# Nanobody mutations against a META domain-containing protein

The target is a META domain-containing protein from Altericroceibacterium, and the sequence here may be one domain of it. The binder is a 121-residue nanobody (VHH), numbered sequentially along its chain rather than by an antibody scheme.

Target sequence: MRWSISCVLLLSLSACAIRPSADHQLADTRWRVTELDGEKPVGEKSADLTFSSNSLSANIGCNQIKGEWRVEERRLIAGPFGQTRMECRDIGLFEQEQALQSLLVASPTLTIENGRLTLQSSGHKAVLQQLNRQP

Starting nanobody: QVQLQESGGGVVGPGGSLRLACAFSGRTDTINIAAWFRQTPGEERDFVAAIKWIKGTTSYGDFVEGRFTITRDNAKNTVNLQMNFLKPEDTADYYCAAKAIYPNGETEDYWGQGTQVTVSS

This is the structural model for those sequences.
């Protein structure tokens, strides 16, 4: 084999080592918040994050948000967000919503391990569990 | 259990001020967050303000527009709502509320009986 073929092979190996990135692990997945700032989420509806290839939608409390997302150096870069305008009527739900939105716009660090997603900023931390999907 | 008792409601002219108070007793060690809501007849309750019991961080409904301030007096186990620049649309029953979190992770919501605020000329 010629030198140019060996260089292409080395590039493909390097790409494989880098390509299992967090954005590949998040695309087309759905995650449920199980913990926010050390506490269980409040309210009757679950707080879920849904990632498409380029869009993040979330139930964050009494409202839904949607915006673009990407990953840079293990940080989730998300927003700006459009948001619904539902009234918050449960105790603590508005605060949960504000904390989650503040977390998402703060470019939090992310960690993914065994179906667990951790998002952390200087002000907030969320732990999420991946929801089962039909194969 | 947590008990809540509201006070400070009344009648005031437009642009006036009122100070609402909520006294907490019982298992106040379980309180995670305290809040004020308001309700006009025939409508759902609206969020007014909240304060995290330990951290003291505050939040406000959009209609507040900087006119209200929620504070907690740790020594007296009270939460106050200072209401300034009152408008006729602020006329409502104001409810003190709290969410308790128990050591086993169970939560419970507590609501006061309400105190009427009337803003009229």
């Amino acid at each position: 084999m010629r030198w140019s073929i060996s260089c292409v092979l080395l590039l493909s190996l390097s790409a494989c080592a880098i390509r299992p990135s967090a954005d590949h692990q998040l695309a087309d997945t759905r995650w449920r918040v199980t913990e926010l700032d050390g506490e269980k989420p409040v309210g009757e509806k679950s707080a879920d994050l849904t990632f498409s290839s380029n869009s993040l939608s979330a139930n964050i409390g009494c409202n839904q948000i949607k915006g673009e997302w990407r990953v840079e150096e293990r940080r989730l870069i998300a927003g700006p967000f459009g948001q619904t305008r539902m009234e918050c009527r449960d105790i603590g739900l508005f605060e949960q919503e504000q904390a989650l939105q503040s977390l998402l716009v703060a470019s939090p660090t992310l960690t993914i391990e065994n179906g667990r997603l951790t998002l952390q900023s200087s002000g907030h931390k969320a732990v999420l569990q991946q929801l089962n999907r039909q194969p | 259990q947590v008990q809540l008792q509201e006070s400070g409601g009344g009648v005031v002219g437009p642009g006036g001020s009122l100070r609402l108070a909520c006294a907490f007793s019982g298992r106040t060690d379980t309180i995670n967050i305290a809040a004020w809501f308001r309700q006009t007849p025939g409508e759902e309750r609206d969020f007014v303000a909240a304060i995290k019991w330990i951290k003291g961080t505050t939040s406000y409904g959009d209609f507040v527009e900087g006119r209200f301030t929620i504070t907690r007096d740790n020594a007296k186990n009270t939460v106050n709502l200072q209401m300034n620049f009152l408008k006729p649309e602020d006329t409502a029953d104001y409810y003190c509320a709290a969410k308790a979190i128990y050591p086993n992770g169970e939560t419970e919501d507590y609501w006061g009986q309400g105190t009427q605020v009337t803003v009229s000329s």

The site consists of target loop residues E39, K40, V42 and E87 through G92, together with helical F94, E95 and Q98. It mixes charged side chains, mostly acidic, with hydrophobic ones such as I91 and F94. The starting nanobody meets it with all three CDRs and part of its framework.

All structures and binding outcomes here are computed, not measured. Each step makes one mutation in the parent sequence, the best design up to that point, and is compared with it.

## Step 1: S59D

Binder S59, in CDR2, lies against target F94 and E95 and hydrogen-bonds to E95. Aspartate here ranks far worse, so the parent sequence stays. The mutant has no reliably modelled binding position, leaving no contacts to inspect. A negative charge beside the target's glutamate is a plausible cause.

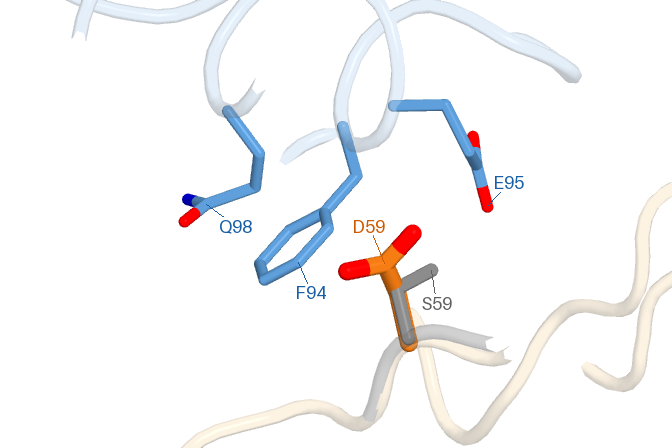
S59D with target F94, E95 and Q98, showing the old side chain in gray, the new one in orange and target residues in blue. The close-ups each come from a single predicted structure, whose polar contacts are dashed; the discussion ignores those that don't recur across predictions.

## Step 2: I33R

In CDR1, binder I33 rests on target G92 and E95. With arginine, computed binding goes up, and I33R enters the parent sequence. R33 forms salt bridges with target E39 and E95 while packing on I91. Arginine probably suits this spot because its hydrocarbon stem can cover the isoleucine while its charged tip reaches the acids. Nearby, binder S59 loses its packing on target F94.

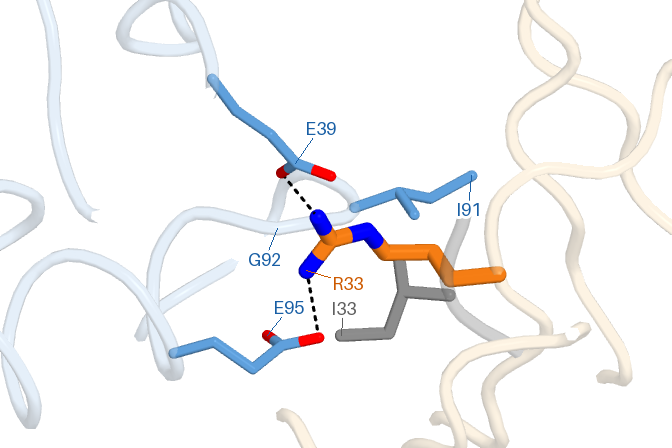
I33R with target E39, I91, G92 and E95.

## Step 3: S59W

Binder S59 now only grazes target E95. Tryptophan in its place is favored by the calculation and is carried forward. W59 packs on both F94 and E95 of the target helix. Its broad ring system likely covers surface that serine is too small to reach, apparently outweighing a new approach of like charges between binder E43 and target E87.

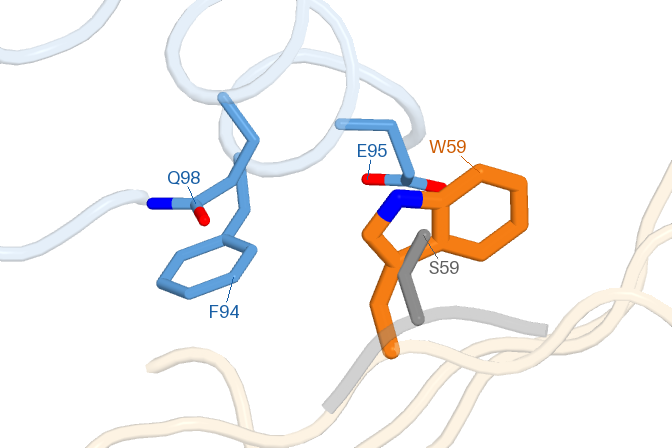
S59W with target F94, E95 and Q98.

## Step 4: A50N

Binder A50, in CDR2, makes only light contact with target E95. Changing it to asparagine is expected to hurt, and alanine stays. N50 hydrogen-bonds to target E95, and binder K52 gains a salt bridge to the same residue. However, binder R33 stops packing on target I91, and binder R45 on target R89. The larger side chain may disturb its neighbors enough to cancel the polar gains.

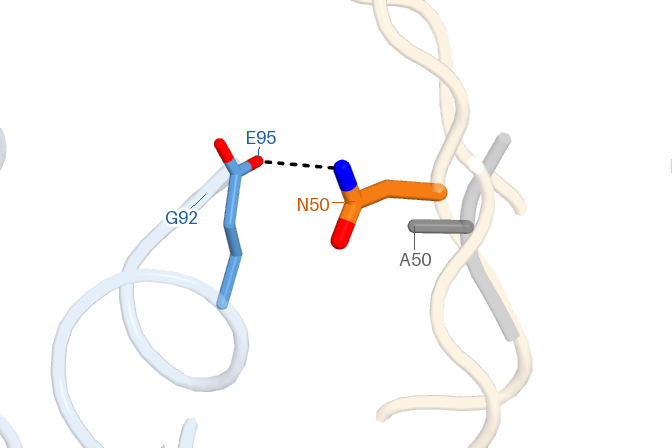
A50N with target G92 and E95.

## Step 5: A98I

Binder A98, in CDR3, sits at the fringe of target I91. With isoleucine the design ranks about the same, and the mutation is not kept. I98 makes no more contact than alanine, which suggests that the extra bulk is not directed at the target.

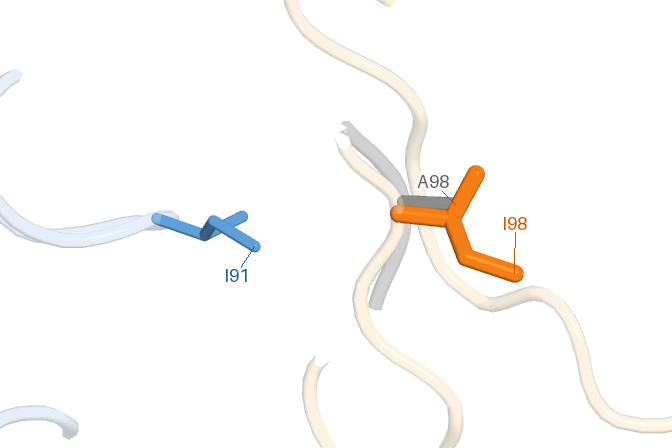
A98I with target I91.

## Step 6: D109E

Binder D109, also in CDR3, packs against target I91. Lengthening it to glutamate has a large negative predicted effect, so aspartate remains. E109 still touches I91, but its carboxylate now lies close to target D90. Repulsion between the two acids is the likely cost of the added reach.

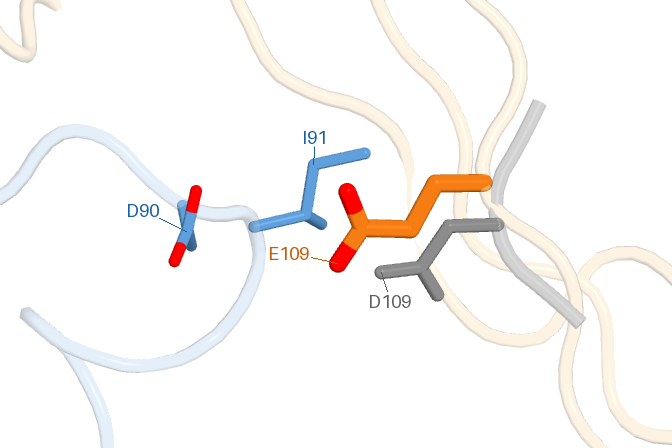
D109E with target D90 and I91.

## Step 7: N32V

Binder N32, in CDR1, hydrogen-bonds to target E39. The calculation disfavors valine here, and the parent sequence is unchanged. V32 has no lasting contact with the target. Its side chain cannot donate a hydrogen bond, and new packing of binder R33 on target E95 does not seem to make up for that.

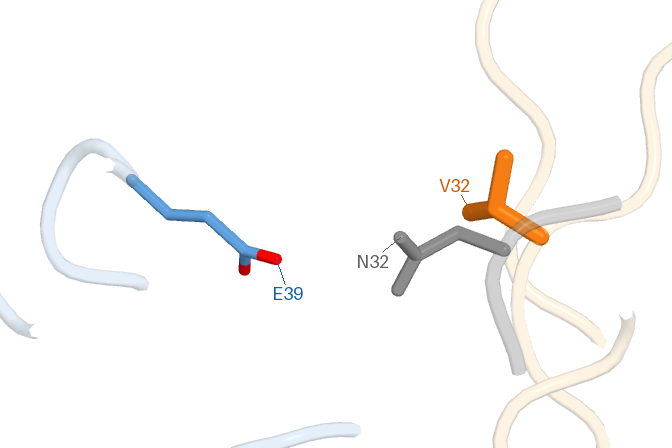
N32V with target E39.

## Step 8: K99Q

Binder K99, in CDR3, lies on target I91. Glutamine ranks better and joins I33R and S59W in the parent sequence. Q99 keeps the I91 contact while its surroundings shift: binder A35 now packs on I91, and binder A97 and W111 no longer do. Binder E106 gains a salt bridge with target K40, and binder E43 moves clear of target E87. Removing a positive charge may let CDR3 settle more favorably near the target's lysine.

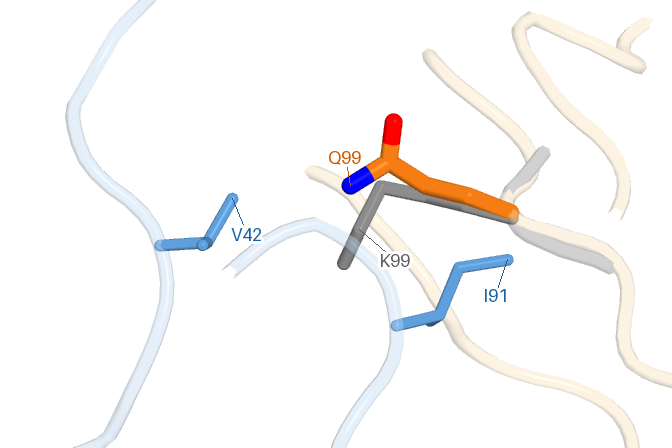
K99Q with target V42 and I91.

## Step 9: W59L

Binder W59 covers target F94 and E95. When it becomes leucine, computed binding goes down sharply, so tryptophan stays. L59 touches both residues and target Q98 as well, but other contacts suffer. The backbone hydrogen bond between binder F47 and target C88 disappears, as does the salt bridge from binder E106 to target K40. A branched aliphatic group may seat the nanobody less well than a flat ring.

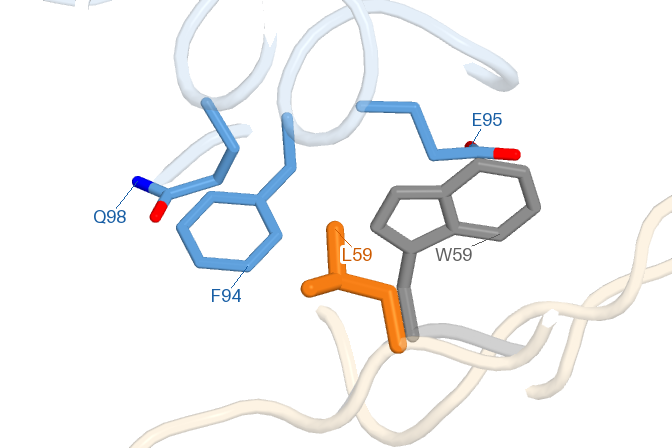
W59L with target F94, E95 and Q98.

## Step 10: A98T

Binder A98, which just brushes target I91, becomes threonine. Computed binding is essentially unchanged, and the parent sequence keeps alanine. T98 is equally peripheral. With both a polar and a hydrophobic replacement making little difference, this position seems to contribute little to recognition.

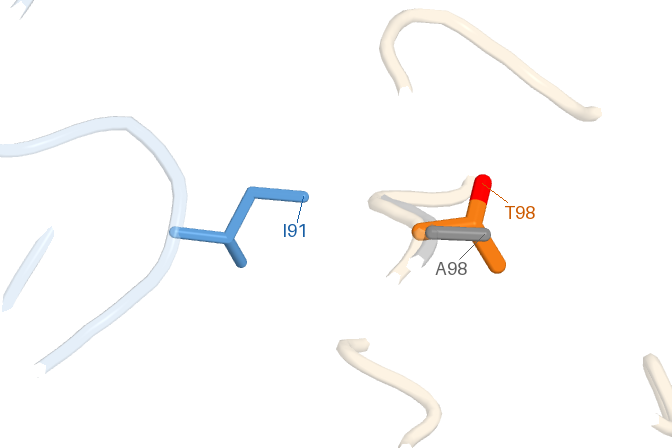
A98T with target I91.

## Step 11: W59Y

Tyrosine replaces binder W59 on target F94 and E95. The predicted effect is negative, and the mutation is dropped. Y59 packs on the same residues, though binder E106 loses its salt bridge to target K40. Tyrosine costs less than leucine, consistent with a preference for an aromatic face, ideally the larger one of tryptophan.

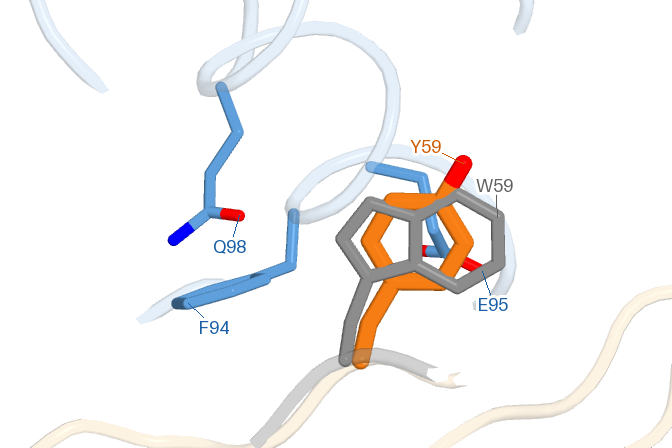
W59Y with target F94, E95 and Q98.

## Step 12: Q99L

Binder Q99 packs on target I91. Leucine here ranks worse, so glutamine is retained. L99 also packs on I91, but the salt bridge between binder E106 and target K40 is lost. Since glutamine outranks both lysine and leucine, a neutral polar side chain may best support this arrangement of CDR3.

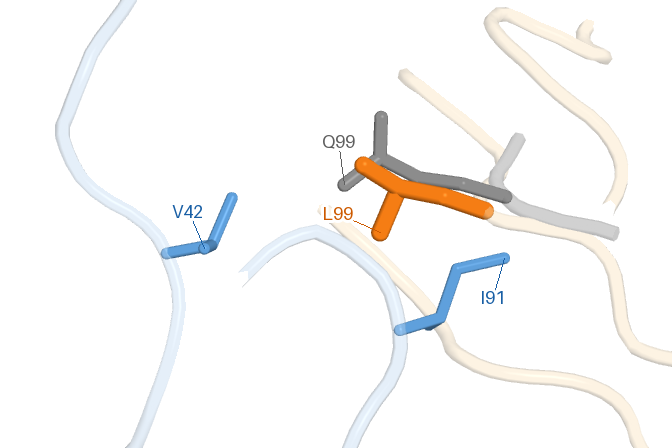
Q99L with target V42 and I91.

## Step 13: D109V

Binder D109, in contact with target I91, becomes valine. This is expected to hurt and is not carried forward. V109 maintains the packing, while binder E106 again separates from target K40. The local contacts do not explain the result, although aspartate may help shape CDR3. As at position 99, a more hydrophobic neighbor for I91 brings no predicted benefit.

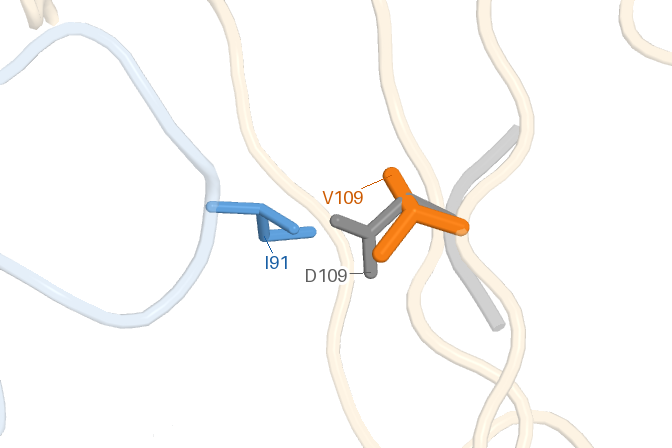
D109V with target I91.

## Step 14: A34F

Binder A34, in CDR1, has only marginal contact with target I91. The calculation neither favors nor disfavors phenylalanine, and alanine stays. Despite its size, F34 is just as marginal a contact, probably because the side chain points away from the interface.

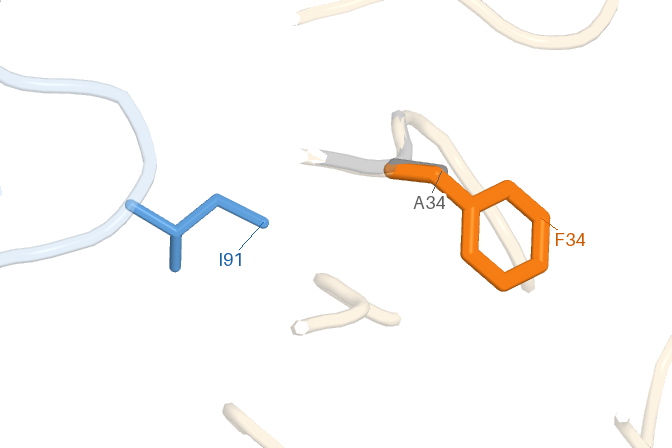
A34F with target I91.

## Step 15: N32G

Glycine removes the side chain of binder N32, which hydrogen-bonds to target E39. The design ranks far worse and is set aside. G32 makes no stable target contact, and packing on target I91 shifts from binder A35 back to A97 and W111. Glycine and valine both lose the hydrogen bond, so glycine's larger penalty may reflect added flexibility in CDR1.

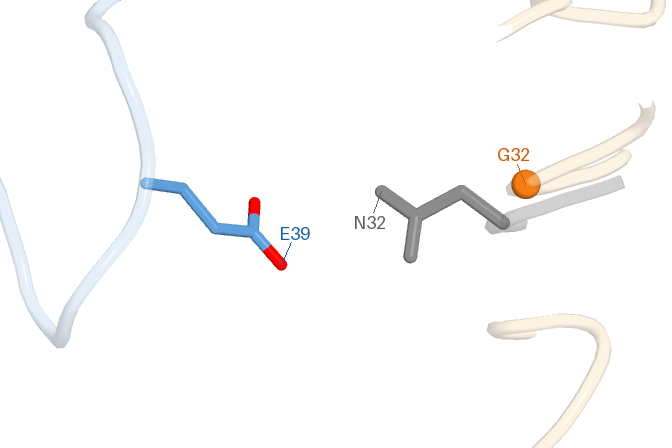
N32G with target E39.

## Step 16: N104Q

Binder N104, in CDR3, forms a backbone hydrogen bond to target K40. Glutamine has no appreciable predicted effect, leaving the parent sequence as it is. Q104 preserves the bond, as is reasonable for a main-chain interaction. The salt bridge from binder E106 to target K40 disappears here too, so its loss alone is unlikely to explain the penalties in other steps.

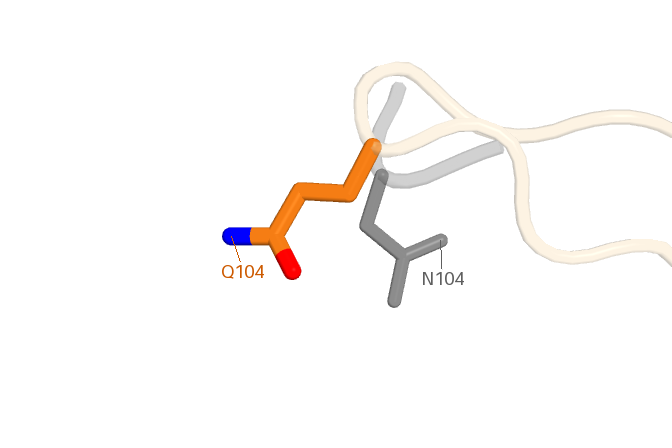
N104Q, with no target residue near enough to be drawn.

## Step 17: R33T

Binder R33 pairs with target E39 and E95 and packs on I91. Threonine is strongly disfavored by the calculation, and arginine remains. T33 retains the I91 contact but neither salt bridge. Binder N32 also loses its hydrogen bond to target E39, among other shifts. Together with the isoleucine comparison, this suggests that charge and reach matter more here than packing.

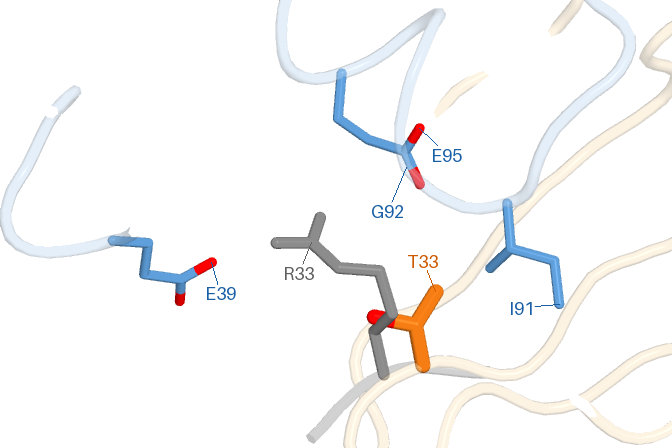
R33T with target E39, I91, G92 and E95.

## Step 18: W59K

Lysine takes the place of binder W59, which packs on target F94 and E95. Computed binding goes down steeply, so the parent sequence keeps tryptophan. As with aspartate, no dependable bound arrangement is predicted. Lysine could in principle pair with E95, but charges of both signs fare badly here, perhaps because neither offers a good surface for F94.

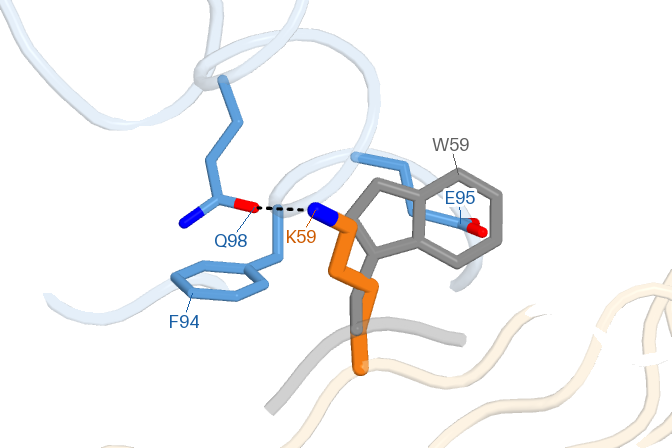
W59K with target F94, E95 and Q98.

## The resulting design

The best design carries I33R, S59W and K99Q. It ranks far better than the starting nanobody, and its interface is predicted with confidence.

Final sequence: QVQLQESGGGVVGPGGSLRLACAFSGRTDTINRAAWFRQTPGEERDFVAAIKWIKGTTWYGDFVEGRFTITRDNAKNTVNLQMNFLKPEDTADYYCAAQAIYPNGETEDYWGQGTQVTVSS

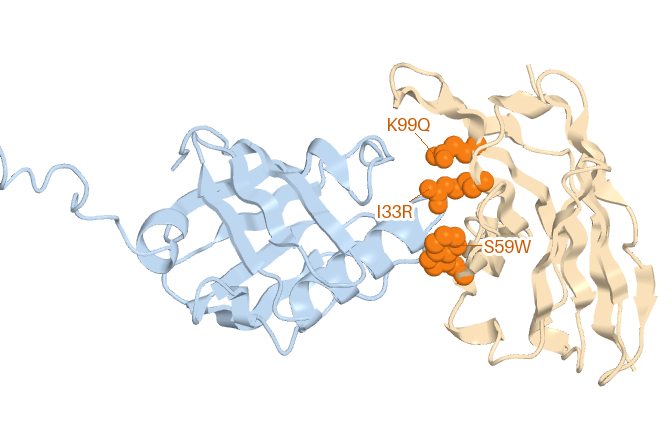
The whole final complex, with the target in pale blue, the binder in pale orange and side chains that differ from the start as orange spheres.

## What this target wants from a binder

The predictions favor a long, positive side chain at binder position 33, where arginine links target E39 and E95. A hydrogen-bond donor beside it, N32, also engages E39. At binder position 59 they favor a large aromatic residue against target F94 and E95, with tryptophan ahead of tyrosine.

Around target I91, the preferred binder residues are neutral, polar Q99 and short, acidic D109. Binder A50 does better small than as asparagine. Binder positions 34, 98 and 104 are indifferent to the replacements tried.

The modelled interface also uses the nanobody's framework: F37 packs on target R89, D90 and I91, E44 and R45 form salt bridges with target R89 and D90 respectively, and F47 meets target C88 and F94. These positions and binder K52, which pairs with target E39, are not mutated here, so their importance is untested.

The predictions argue against charged residues or leucine at binder position 59, removing the side-chain contacts of 32 and 33 with the target's acids, and extending an acid from 109 toward target D90. They also give no reward for making 99 or 109 more hydrophobic, even though both touch target I91.